# A minibinder for the helical face of HrpB

The binder covers a mostly helical face of its target, where a ridge of leucines and other greasy side chains is bordered by arginines and a glutamate and runs on into a loop. The target is the ATP-dependent helicase HrpB from Methylobacterium, possibly a single domain of it. All structures and binding effects described here were calculated; none was measured.

Target sequence: MRDASAQELLLLSALQQCRIELAAARGDEAERAATRRDLEAARHREEALQLELVRERERTEAVRLVLQALLMSLWRFGLRRRLFRSRIARLGRETPDEGPQSARHPVLLAEARRVLGVMVRPDPEA
Starting binder, 90 residues: MSKEERYREIFEENADYLEEAVEYLNKKSPNARFALRPKEPGNPFARVLWQIKPDGTEEPLIALEMDPEDGGKLRAYNFELGEEGVVEED

Predicted complex (target, then binder):
Amino acid sequence: MRDASAQELLLLSALQQCRIELAAARGDEAERAATRRDLEAARHREEALQLELVRERERTEAVRLVLQALLMSLWRFGLRRRLFRSRIARLGRETPDEGPQSARHPVLLAEARRVLGVMVRPDPEA
Amino acid sequence: MSKEERYREIFEENADYLEEAVEYLNKKSPNARFALRPKEPGNPFARVLWQIKPDGTEEPLIALEMDPEDGGKLRAYNFELGEEGVVEED
């Protein structure tokens, strides 16, 4: 007759091993789930960075357009303010109101206002 | 002062204003740089605005010229579009 105590010990050992294997499997699944979340977060960060890159390129383009409008609006006595404002207004009308290209609008306005504030037509005497 | 000297001073004042604006706008756009350069050595009446891209390539955007023999008239033209701006005197 095999000792009933020895059989019970074998069964208890098998149960303990099963619990260890289940805990390891749960750890692996949690690690895989964490990895999936990390990858999804990285994709969202990449998408946000790509959008911001496009917005920065549009802001740089707006600065370039303001400089072009400025040079096209000069005469020998300074800035032709009416012409400059007209050119900026046209650029604003040509810029989409939505999407990443709309990032031009605040830059066109801010830089145009700065130009009008620092570029003063010399006041002719009389 | 000669008429040519007076026109040079006027053009240099405009160039100084442009340089100030260029410096300000370069601060706002760290990914692109602009430079105002003489069109050619020894020509006091012409400047070209250049864009210096992050990869180091340079391209001319627009030229500003004064004609001292045509009443100091300023002309500007856009290299990118091939347009020439006419600066009205009055």
């Amino acid at each position: 007759m095999r000792d009933a105590s020895a059989q019970e010990l074998l069964l208890l050992s098998a149960l303990q091993q099963c619990r260890i294997e289940l805990a390891a499997a749960r750890g692996d699944e949690a690690e895989r789930a964490a990895t999936r979340r990390d990858l999804e977060a990285a994709r969202h960060r990449e998408e946000a960075l790509q959008l911001e890159l496009v917005r920065e390129r549009e802001r740089t383009e707006a600065v370039r357009l303001v400089l072009q409008a400025l040079l096209m609006s000069l005469w020998r006595f300074g800035l032709r303010r009416r012409l400059f404002r007209s050119r900026i207004a046209r650029l604003g009308r040509e810029t989409p109101d939505e999407g990443p290209q709309s990032a031009r609008h605040p830059v066109l306005l801010a830089e145009a206002r700065r130009v009008l504030g620092v570029m003063v037509r010399p006041d002719p005497e009389a | 002062m000669s008429k040519e000297e007076r026109y040079r001073e006027i053009f240099e004042e405009n160039a100084d204003y442009l340089e100030e604006a260029v410096e300000y706008l370069n601060k706002k756009s760290p990914n692109a740089r602009f430079a105002l350069r003489p069109k050619e050595p020894g020509n006091p009446f012409a400047r070209v605005l250049w864009q210096i891209k992050p990869d180091g390539t340079e391209e001319p955007l627009i030229a500003l010229e004064m004609d001292p023999e045509d009443g100091g008239k300023l002309r500007a033209y856009n290299f990118e579009l091939g347009e020439e701006g006419v600066v009205e005197e009055d």

In the starting model, the binder laid its first helix and one face of its sheet against this surface. From helix 1, Leu18 packed on the target's Leu70, Leu71 and Leu74, while Leu25 reached Val63, Leu67 and Glu111. From the strands, Phe34 covered the target's Val63, Arg64 and Leu67, and Ile62 met Gln68, Leu71 and Met72. Charge worked at the edge, where the binder's Glu80 formed a salt bridge with the target's Arg64. Each design below was compared with the working design, meaning the best one so far, which at first was the starting binder.

1. The first design combined p.Leu25Tyr + p.Phe34Leu. In the binder, Leu25 sat on helix 1 against the target's Val63, Leu67 and Glu111, and Phe34 on strand 1 against Val63, Arg64 and Leu67. On the matter of p.Leu25Tyr + p.Phe34Leu, binding was predicted to suffer, so the working design was kept. The new contacts were not modelled with confidence. Tyrosine brings a polar hydroxyl to a greasy contact and leucine gives up an aromatic ring; either may have hurt, and this design cannot separate them.

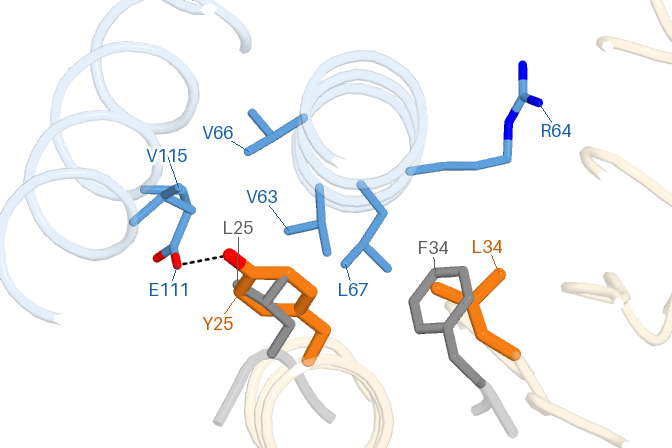
The changes p.Leu25Tyr + p.Phe34Leu, with the old side chains in gray, the new ones in orange and target residues including Val63, Leu67 and Glu111 in blue. These views use one predicted model apiece and draw its polar contacts as dashes; the text counts only contacts that most of the models share.

2. The next change was p.Asn78Asp, on strand 4 of the binder, where Asn78 made only light contact with the target's Gln68. According to the prediction, the p.Asn78Asp variant bound the target worse than the working design, and it was not carried forward. The change swaps a neutral side chain for a negative one of similar size. No reliable placement of Asp78 came out of the model, so the contacts leave the result unexplained.

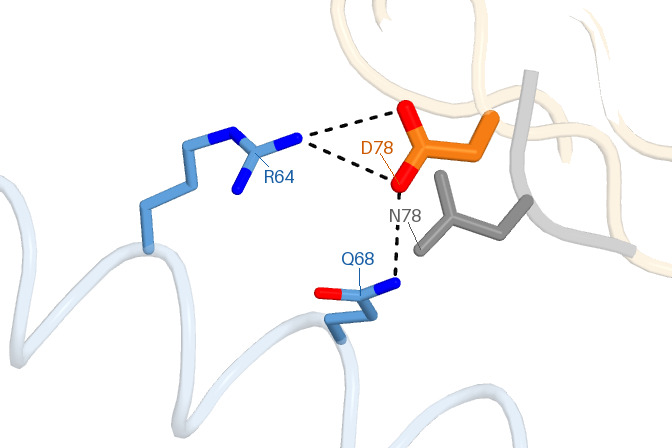
The change p.Asn78Asp, shown with the target's Arg64 and Gln68.

3. Here the change was p.Glu80Phe. Glu80 lay in a loop of the binder and held a salt bridge with the target's Arg64. With p.Glu80Phe applied to the binder, binding was expected to go down, and the working design stayed as it was. The position of Phe80 was uncertain in the model. A likely reason for the loss is that phenylalanine offers Arg64 neither a charge nor a polar group.

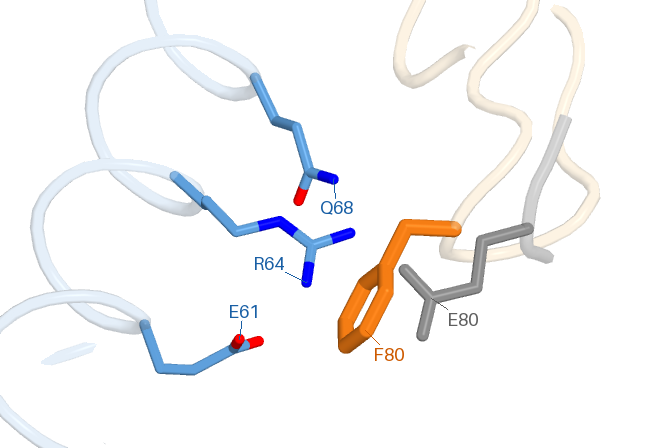
The change p.Glu80Phe, shown with the target's Glu61, Arg64 and Gln68.

4. The change p.Tyr77Met fell on strand 4 of the binder, at a residue with no lasting contact to the target. On the matter of p.Tyr77Met, binding was predicted to suffer, and the change was dropped. Met77 could not be placed with confidence either. With no clear contact before or after, the interface does not say why the change mattered.

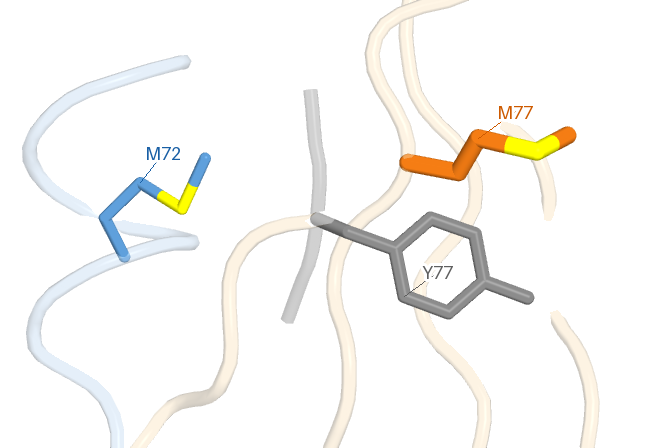
The change p.Tyr77Met, shown with the target's Met72.

5. The change p.Asn14Glu was on helix 1 of the binder. Asn14 lightly touched the target's Leu74, Trp75, Arg76 and Gly78, where the target's helix gives way to a loop. According to the prediction, the p.Asn14Glu variant bound the target worse than the working design, which was therefore retained. A negative charge might have been expected to suit nearby Arg76, but the model gave no trustworthy contacts for Glu14, and the cause remains open.

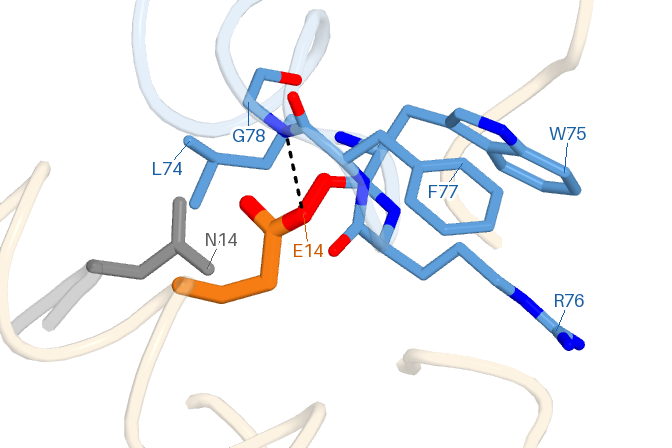
The change p.Asn14Glu, shown with target residues Leu74, Trp75, Arg76, Phe77 and Gly78.

6. The change p.Leu61Ile exchanged one greasy side chain for another of the same size on strand 3 of the binder, where Leu61 packed on the target's Arg64. With p.Leu61Ile applied to the binder, binding was expected to go up by a large margin, and this became the working design. Ile61 touched both Arg64 and Gln68. Elsewhere, the binder's Tyr17 gained contact with the target's Arg121, and Val87 moved from Leu74 to Met72. Since size and polarity hardly differ, the side chain's shape, and the wider contact it allowed, may be the reason.

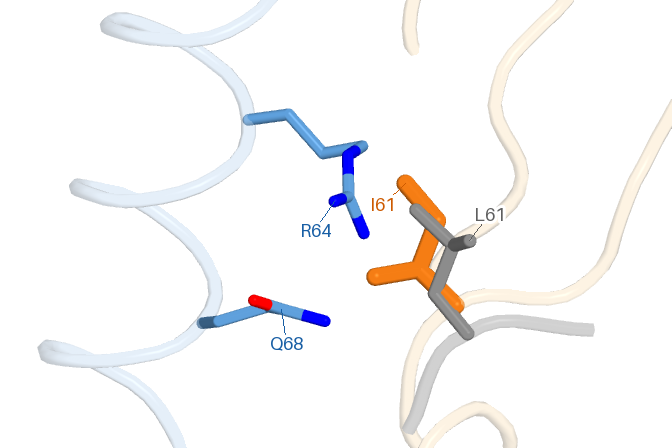
The change p.Leu61Ile, shown with the target's Arg64 and Gln68.

7. This design joined p.Ala32Arg + p.Phe34Leu. Ala32, in a loop of the binder, packed on the target's Thr60, and Phe34 still covered Val63, Arg64 and Leu67. On the matter of p.Ala32Arg + p.Phe34Leu, binding was predicted to suffer badly, and neither change was kept. Neither new side chain was confidently placed. The design put a long, charged residue where a small one had fitted and also removed an aromatic ring; the two effects cannot be told apart.

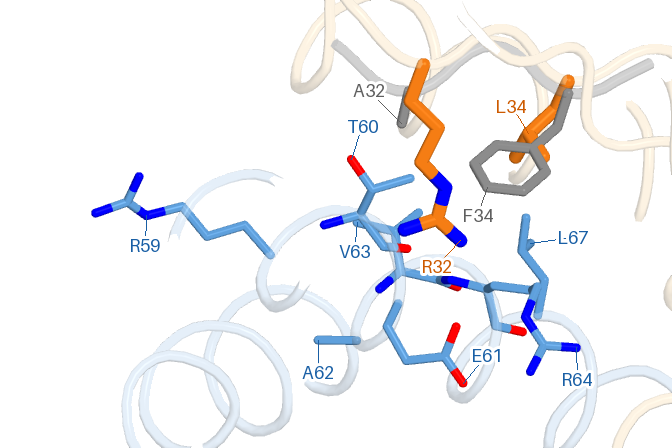
The changes p.Ala32Arg + p.Phe34Leu, laid onto the earlier design's pose beside target residues including Thr60, Val63, Arg64 and Leu67.

8. Two changes came together again, p.Asn14Tyr + p.Glu89Gln. The side chain of the binder's Asn14 hydrogen-bonded to the backbone of the target's Arg76. Glu89, in a binder loop, packed on the target's Trp75 and Arg76 and formed a salt bridge with Arg76. According to the prediction, the p.Asn14Tyr + p.Glu89Gln variant bound the target far worse than the working design, which went on unchanged. The new contacts were unclear. Glutamine has no charge with which to keep the salt bridge, which may account for part of the loss, but the share due to Tyr14 is unknown.

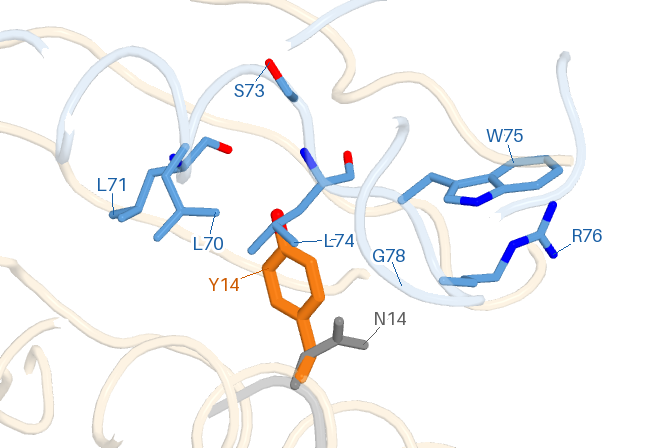
The changes p.Asn14Tyr + p.Glu89Gln, laid onto the earlier design's pose beside target residues including Leu74, Trp75 and Arg76.

9. The changes p.Tyr7Leu + p.Ile10Gln were both on helix 1 of the binder. Tyr7 had no lasting contact with the target, while Ile10 packed on Arg76. With p.Tyr7Leu + p.Ile10Gln applied to the binder, binding was expected to go up, and both changes entered the working design. Leu7 still made no steady contact, and Gln10 only grazed the target's Arg76 and Phe77. The side chain of the binder's Asn14 gained a hydrogen bond to the backbone of Trp75, and Leu25 gained packing on Val115. A polar residue may suit the surroundings of Arg76 better than a greasy one, though the two changes were never tested apart.

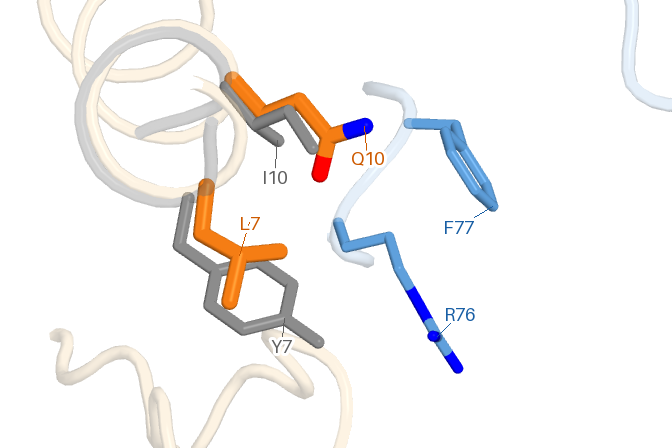
The changes p.Tyr7Leu + p.Ile10Gln, shown with the target's Arg76 and Phe77.

10. The change p.Leu25Phe returned to the middle of the binder's helix 1, where Leu25 now packed on the target's Leu67, Glu111 and Val115. On the matter of p.Leu25Phe, binding was predicted to suffer, so leucine stayed. Phe25 kept those contacts and added Val63. However, the side chain of the binder's Glu89 lost its hydrogen bond to the backbone of Arg76, and Glu80 came close to the target's Glu61, a like charge. The larger ring may have gained contact locally at the expense of its surroundings.

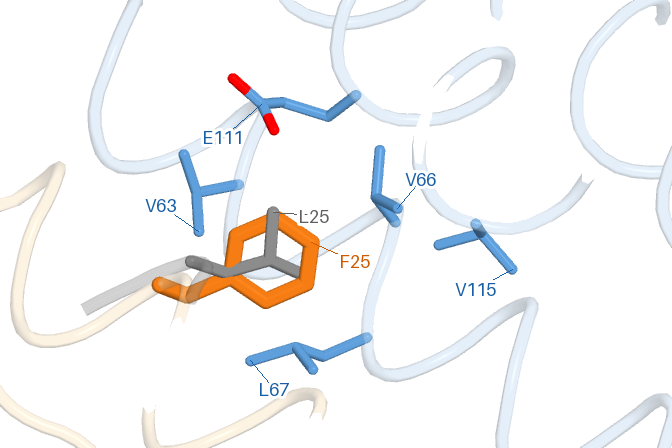
The change p.Leu25Phe, shown with target residues Val63, Val66, Leu67, Glu111 and Val115.

11. The change p.Phe34Trp enlarged the aromatic side chain on strand 1 of the binder that packed on the target's Val63, Arg64 and Leu67. According to the prediction, the p.Phe34Trp variant bound the target worse than the working design, and phenylalanine was retained. Trp34 held all three contacts and added Thr60. Meanwhile, the binder's Leu25 lost Val115, Ala76 lost Met72, and Glu89 lost its hydrogen bond to the backbone of Arg76. The bulkier ring may have disturbed its neighbours.

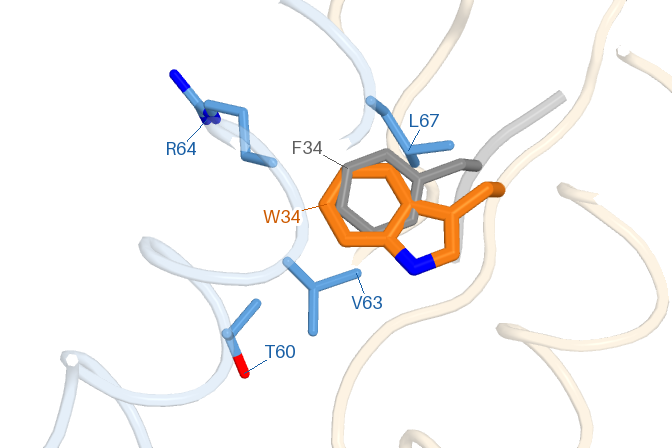
The change p.Phe34Trp, shown with the target's Thr60, Val63, Arg64 and Leu67.

12. The change p.Leu25Val shortened the helix 1 side chain that met the target's Leu67, Glu111 and Val115. With p.Leu25Val applied to the binder, binding was expected to go down, and the change was left out. Val25 packed on Val63 and Leu67 but no longer on Glu111 or Val115. The binder's Tyr17 picked up several contacts, while Glu89 lost its salt bridge with Arg76. Valine is probably too small to fill the space that leucine did.

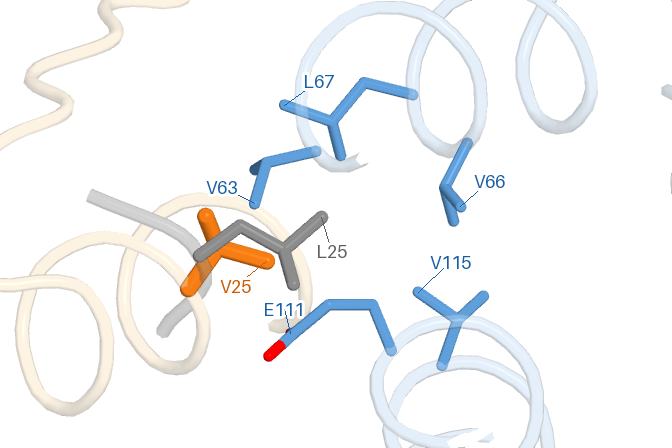
The change p.Leu25Val, shown with target residues Val63, Val66, Leu67, Glu111 and Val115.

13. This design paired p.Leu25Phe + p.Asn78Asp. The binder's Leu25 packed on the target's Leu67, Glu111 and Val115, and Asn78 lightly touched Gln68 and Met72. On the matter of p.Leu25Phe + p.Asn78Asp, binding was predicted to suffer, and the working design was left alone. Phe25 again added Val63, and Asp78 gained a hydrogen bond to Gln68. Against that, the binder's Glu89 lost its packing on Trp75 and both its hydrogen bond and its salt bridge with Arg76. Those losses may outweigh the gains, but they cannot be assigned to one change.

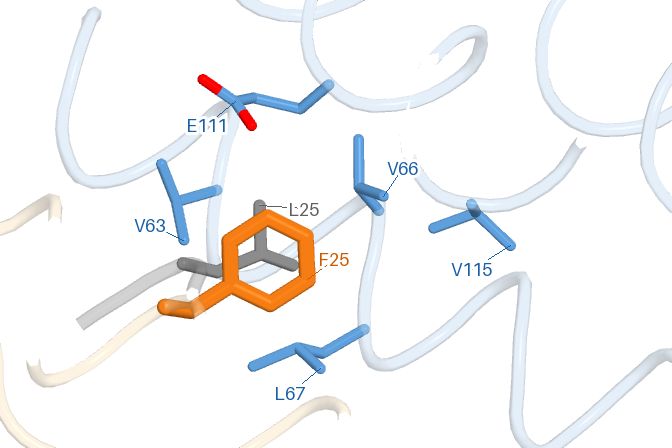
The p.Leu25Phe part of the paired design, shown with target residues Val63, Val66, Leu67, Glu111 and Val115.

14. The change p.Ala21Pro was on helix 1 of the binder, where Ala21 lightly touched the target's Leu70. According to the prediction, the p.Ala21Pro variant bound the target worse than the working design, and alanine remained. Pro21 actually made more contact, packing on the target's Val118 and Met119. Proline tends to disturb a helix, which may have cost more than the added packing returned.

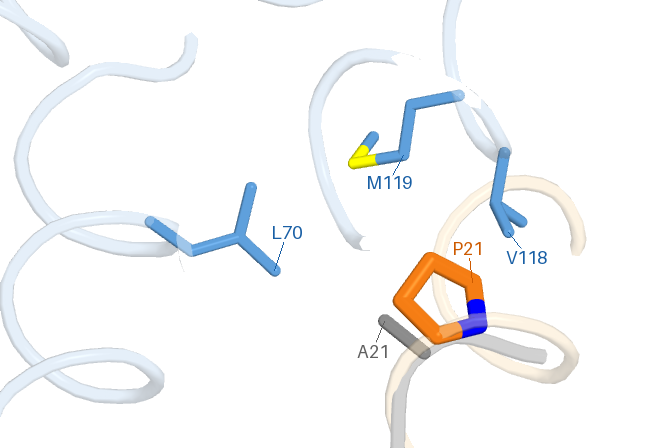
The change p.Ala21Pro, shown with the target's Leu70, Val118 and Met119.

15. The change p.Ser29Tyr was in the loop after helix 1 of the binder, where Ser29 packed on the target's Val63. With p.Ser29Tyr applied to the binder, binding was expected to go up, and the change joined the working design. Tyr29 packed on Val63, Val107 and Glu111 and hydrogen-bonded to Glu111. The binder's Lys28 also formed a salt bridge with Glu111, though Leu25 lost Val115. A large side chain that is both aromatic and polar seems to suit this mix of greasy and charged residues.

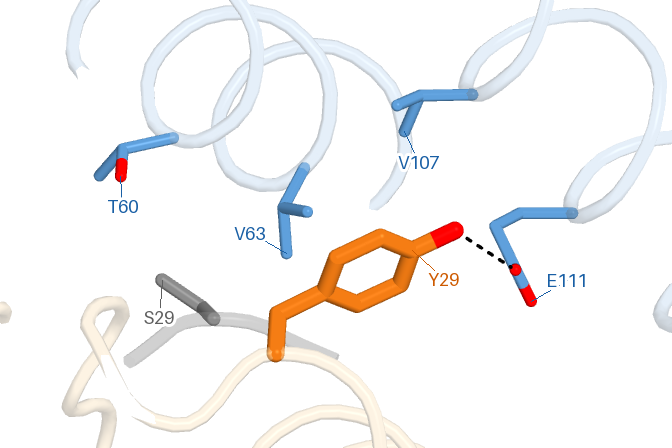
The change p.Ser29Tyr, shown with the target's Thr60, Val63, Val107 and Glu111.

16. The change p.Glu80Tyr went back to the loop residue whose salt bridge held the target's Arg64. On the matter of p.Glu80Tyr, binding was predicted to be about unaffected, and glutamate was kept. Tyr80 packed on Arg64 in place of the salt bridge. An aromatic ring with a polar group may roughly make up for the missing charge.

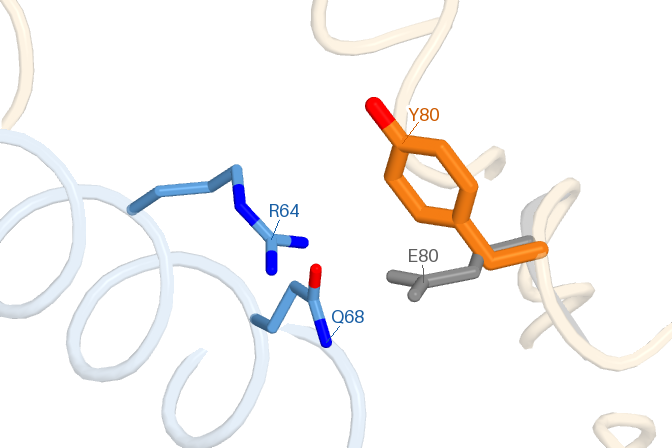
The change p.Glu80Tyr, shown with the target's Arg64 and Gln68.

17. The changes p.Tyr17Lys + p.Tyr24Leu were both on helix 1 of the binder, where Tyr17 packed on the target's Leu70 and Tyr24 on Arg114. According to the prediction, the p.Tyr17Lys + p.Tyr24Leu variant bound the target about as well as the working design, and neither change was carried forward. The side chain of Lys17 hydrogen-bonded to the backbone of the target's Met119 and Arg121, and Leu24 still packed on Arg114. In exchange, the binder's Asn14 lost its hydrogen bond to the backbone of Trp75, and Glu13 came near Asp123, a like charge. Gains and losses may simply have balanced.

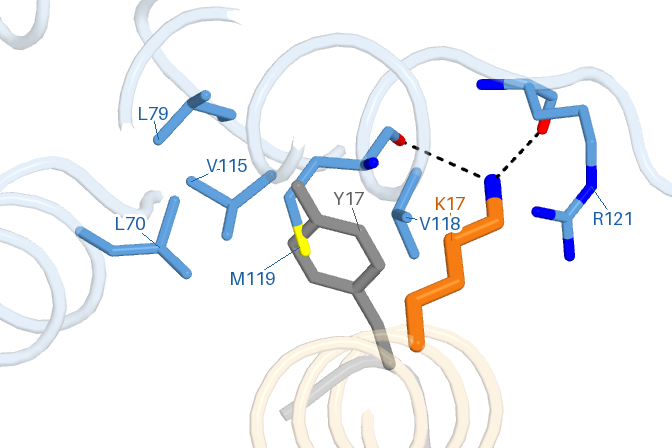
The p.Tyr17Lys part of the paired design, shown with target residues including Leu70, Met119 and Arg121.

18. The change p.Tyr17Met tested the same helix 1 position alone, with Tyr17 again packing on the target's Leu70. With p.Tyr17Met applied to the binder, binding was expected to stay about flat, and tyrosine was kept. Met17 packed on the target's Leu74 and Met119 instead. One greasy contact seems to have replaced another at little cost.

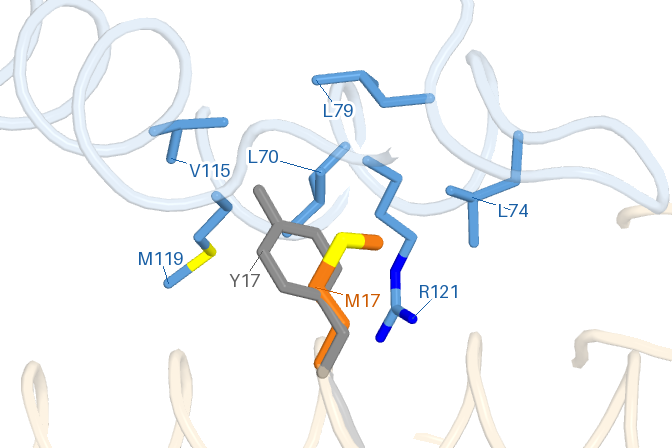
The change p.Tyr17Met, shown with target residues including Leu70, Leu74 and Met119.

The best design overall was therefore the one carrying p.Tyr7Leu + p.Ile10Gln + p.Ser29Tyr + p.Leu61Ile, predicted to bind far better than the starting binder.

Final binder: MSKEERLREQFEENADYLEEAVEYLNKKYPNARFALRPKEPGNPFARVLWQIKPDGTEEPIIALEMDPEDGGKLRAYNFELGEEGVVEED

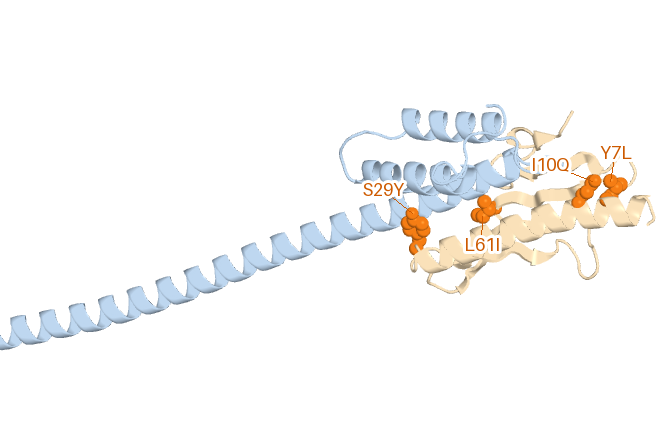
The whole final complex, with the target in pale blue, the binder in pale orange and the side chains that differ from the start as orange spheres.

The predictions favor a binder that fills the target's greasy ridge with side chains of the right size. At position 25, leucine was preferred: phenylalanine and valine each did worse alone, and tyrosine did worse alongside another change. At position 34, phenylalanine beat tryptophan, while leucine appeared only in poorer pairs, so its own effect is unproven. Isoleucine at 61 gave the clearest single gain, against Arg64 and Gln68. Tyrosine at 29 suited the patch formed by Val63, Val107 and Glu111.

At the edges, the target seems to want polar or charged partners. Glu89 pairs with the target's Arg76, and several weaker designs lost some of its contacts. At position 80, facing Arg64, glutamate and tyrosine served about equally, but phenylalanine did not. Asn14 is best left alone, since glutamate did worse there, and tyrosine failed in a pair. Glutamine at 10 came with a gain shared with Leu7. Position 17 is forgiving: methionine changed little, as did lysine in a pair.

The predictions also advise against proline at 21 in the helix, and against aspartate at 78 or methionine at 77, though the contacts do not explain those last two. A large charged residue at 32, beside Thr60, is a doubtful choice, having been tried only in a pair that fared much worse. More contact was not a reliable guide in itself: several designs touched more of the target locally and were still predicted to bind less well.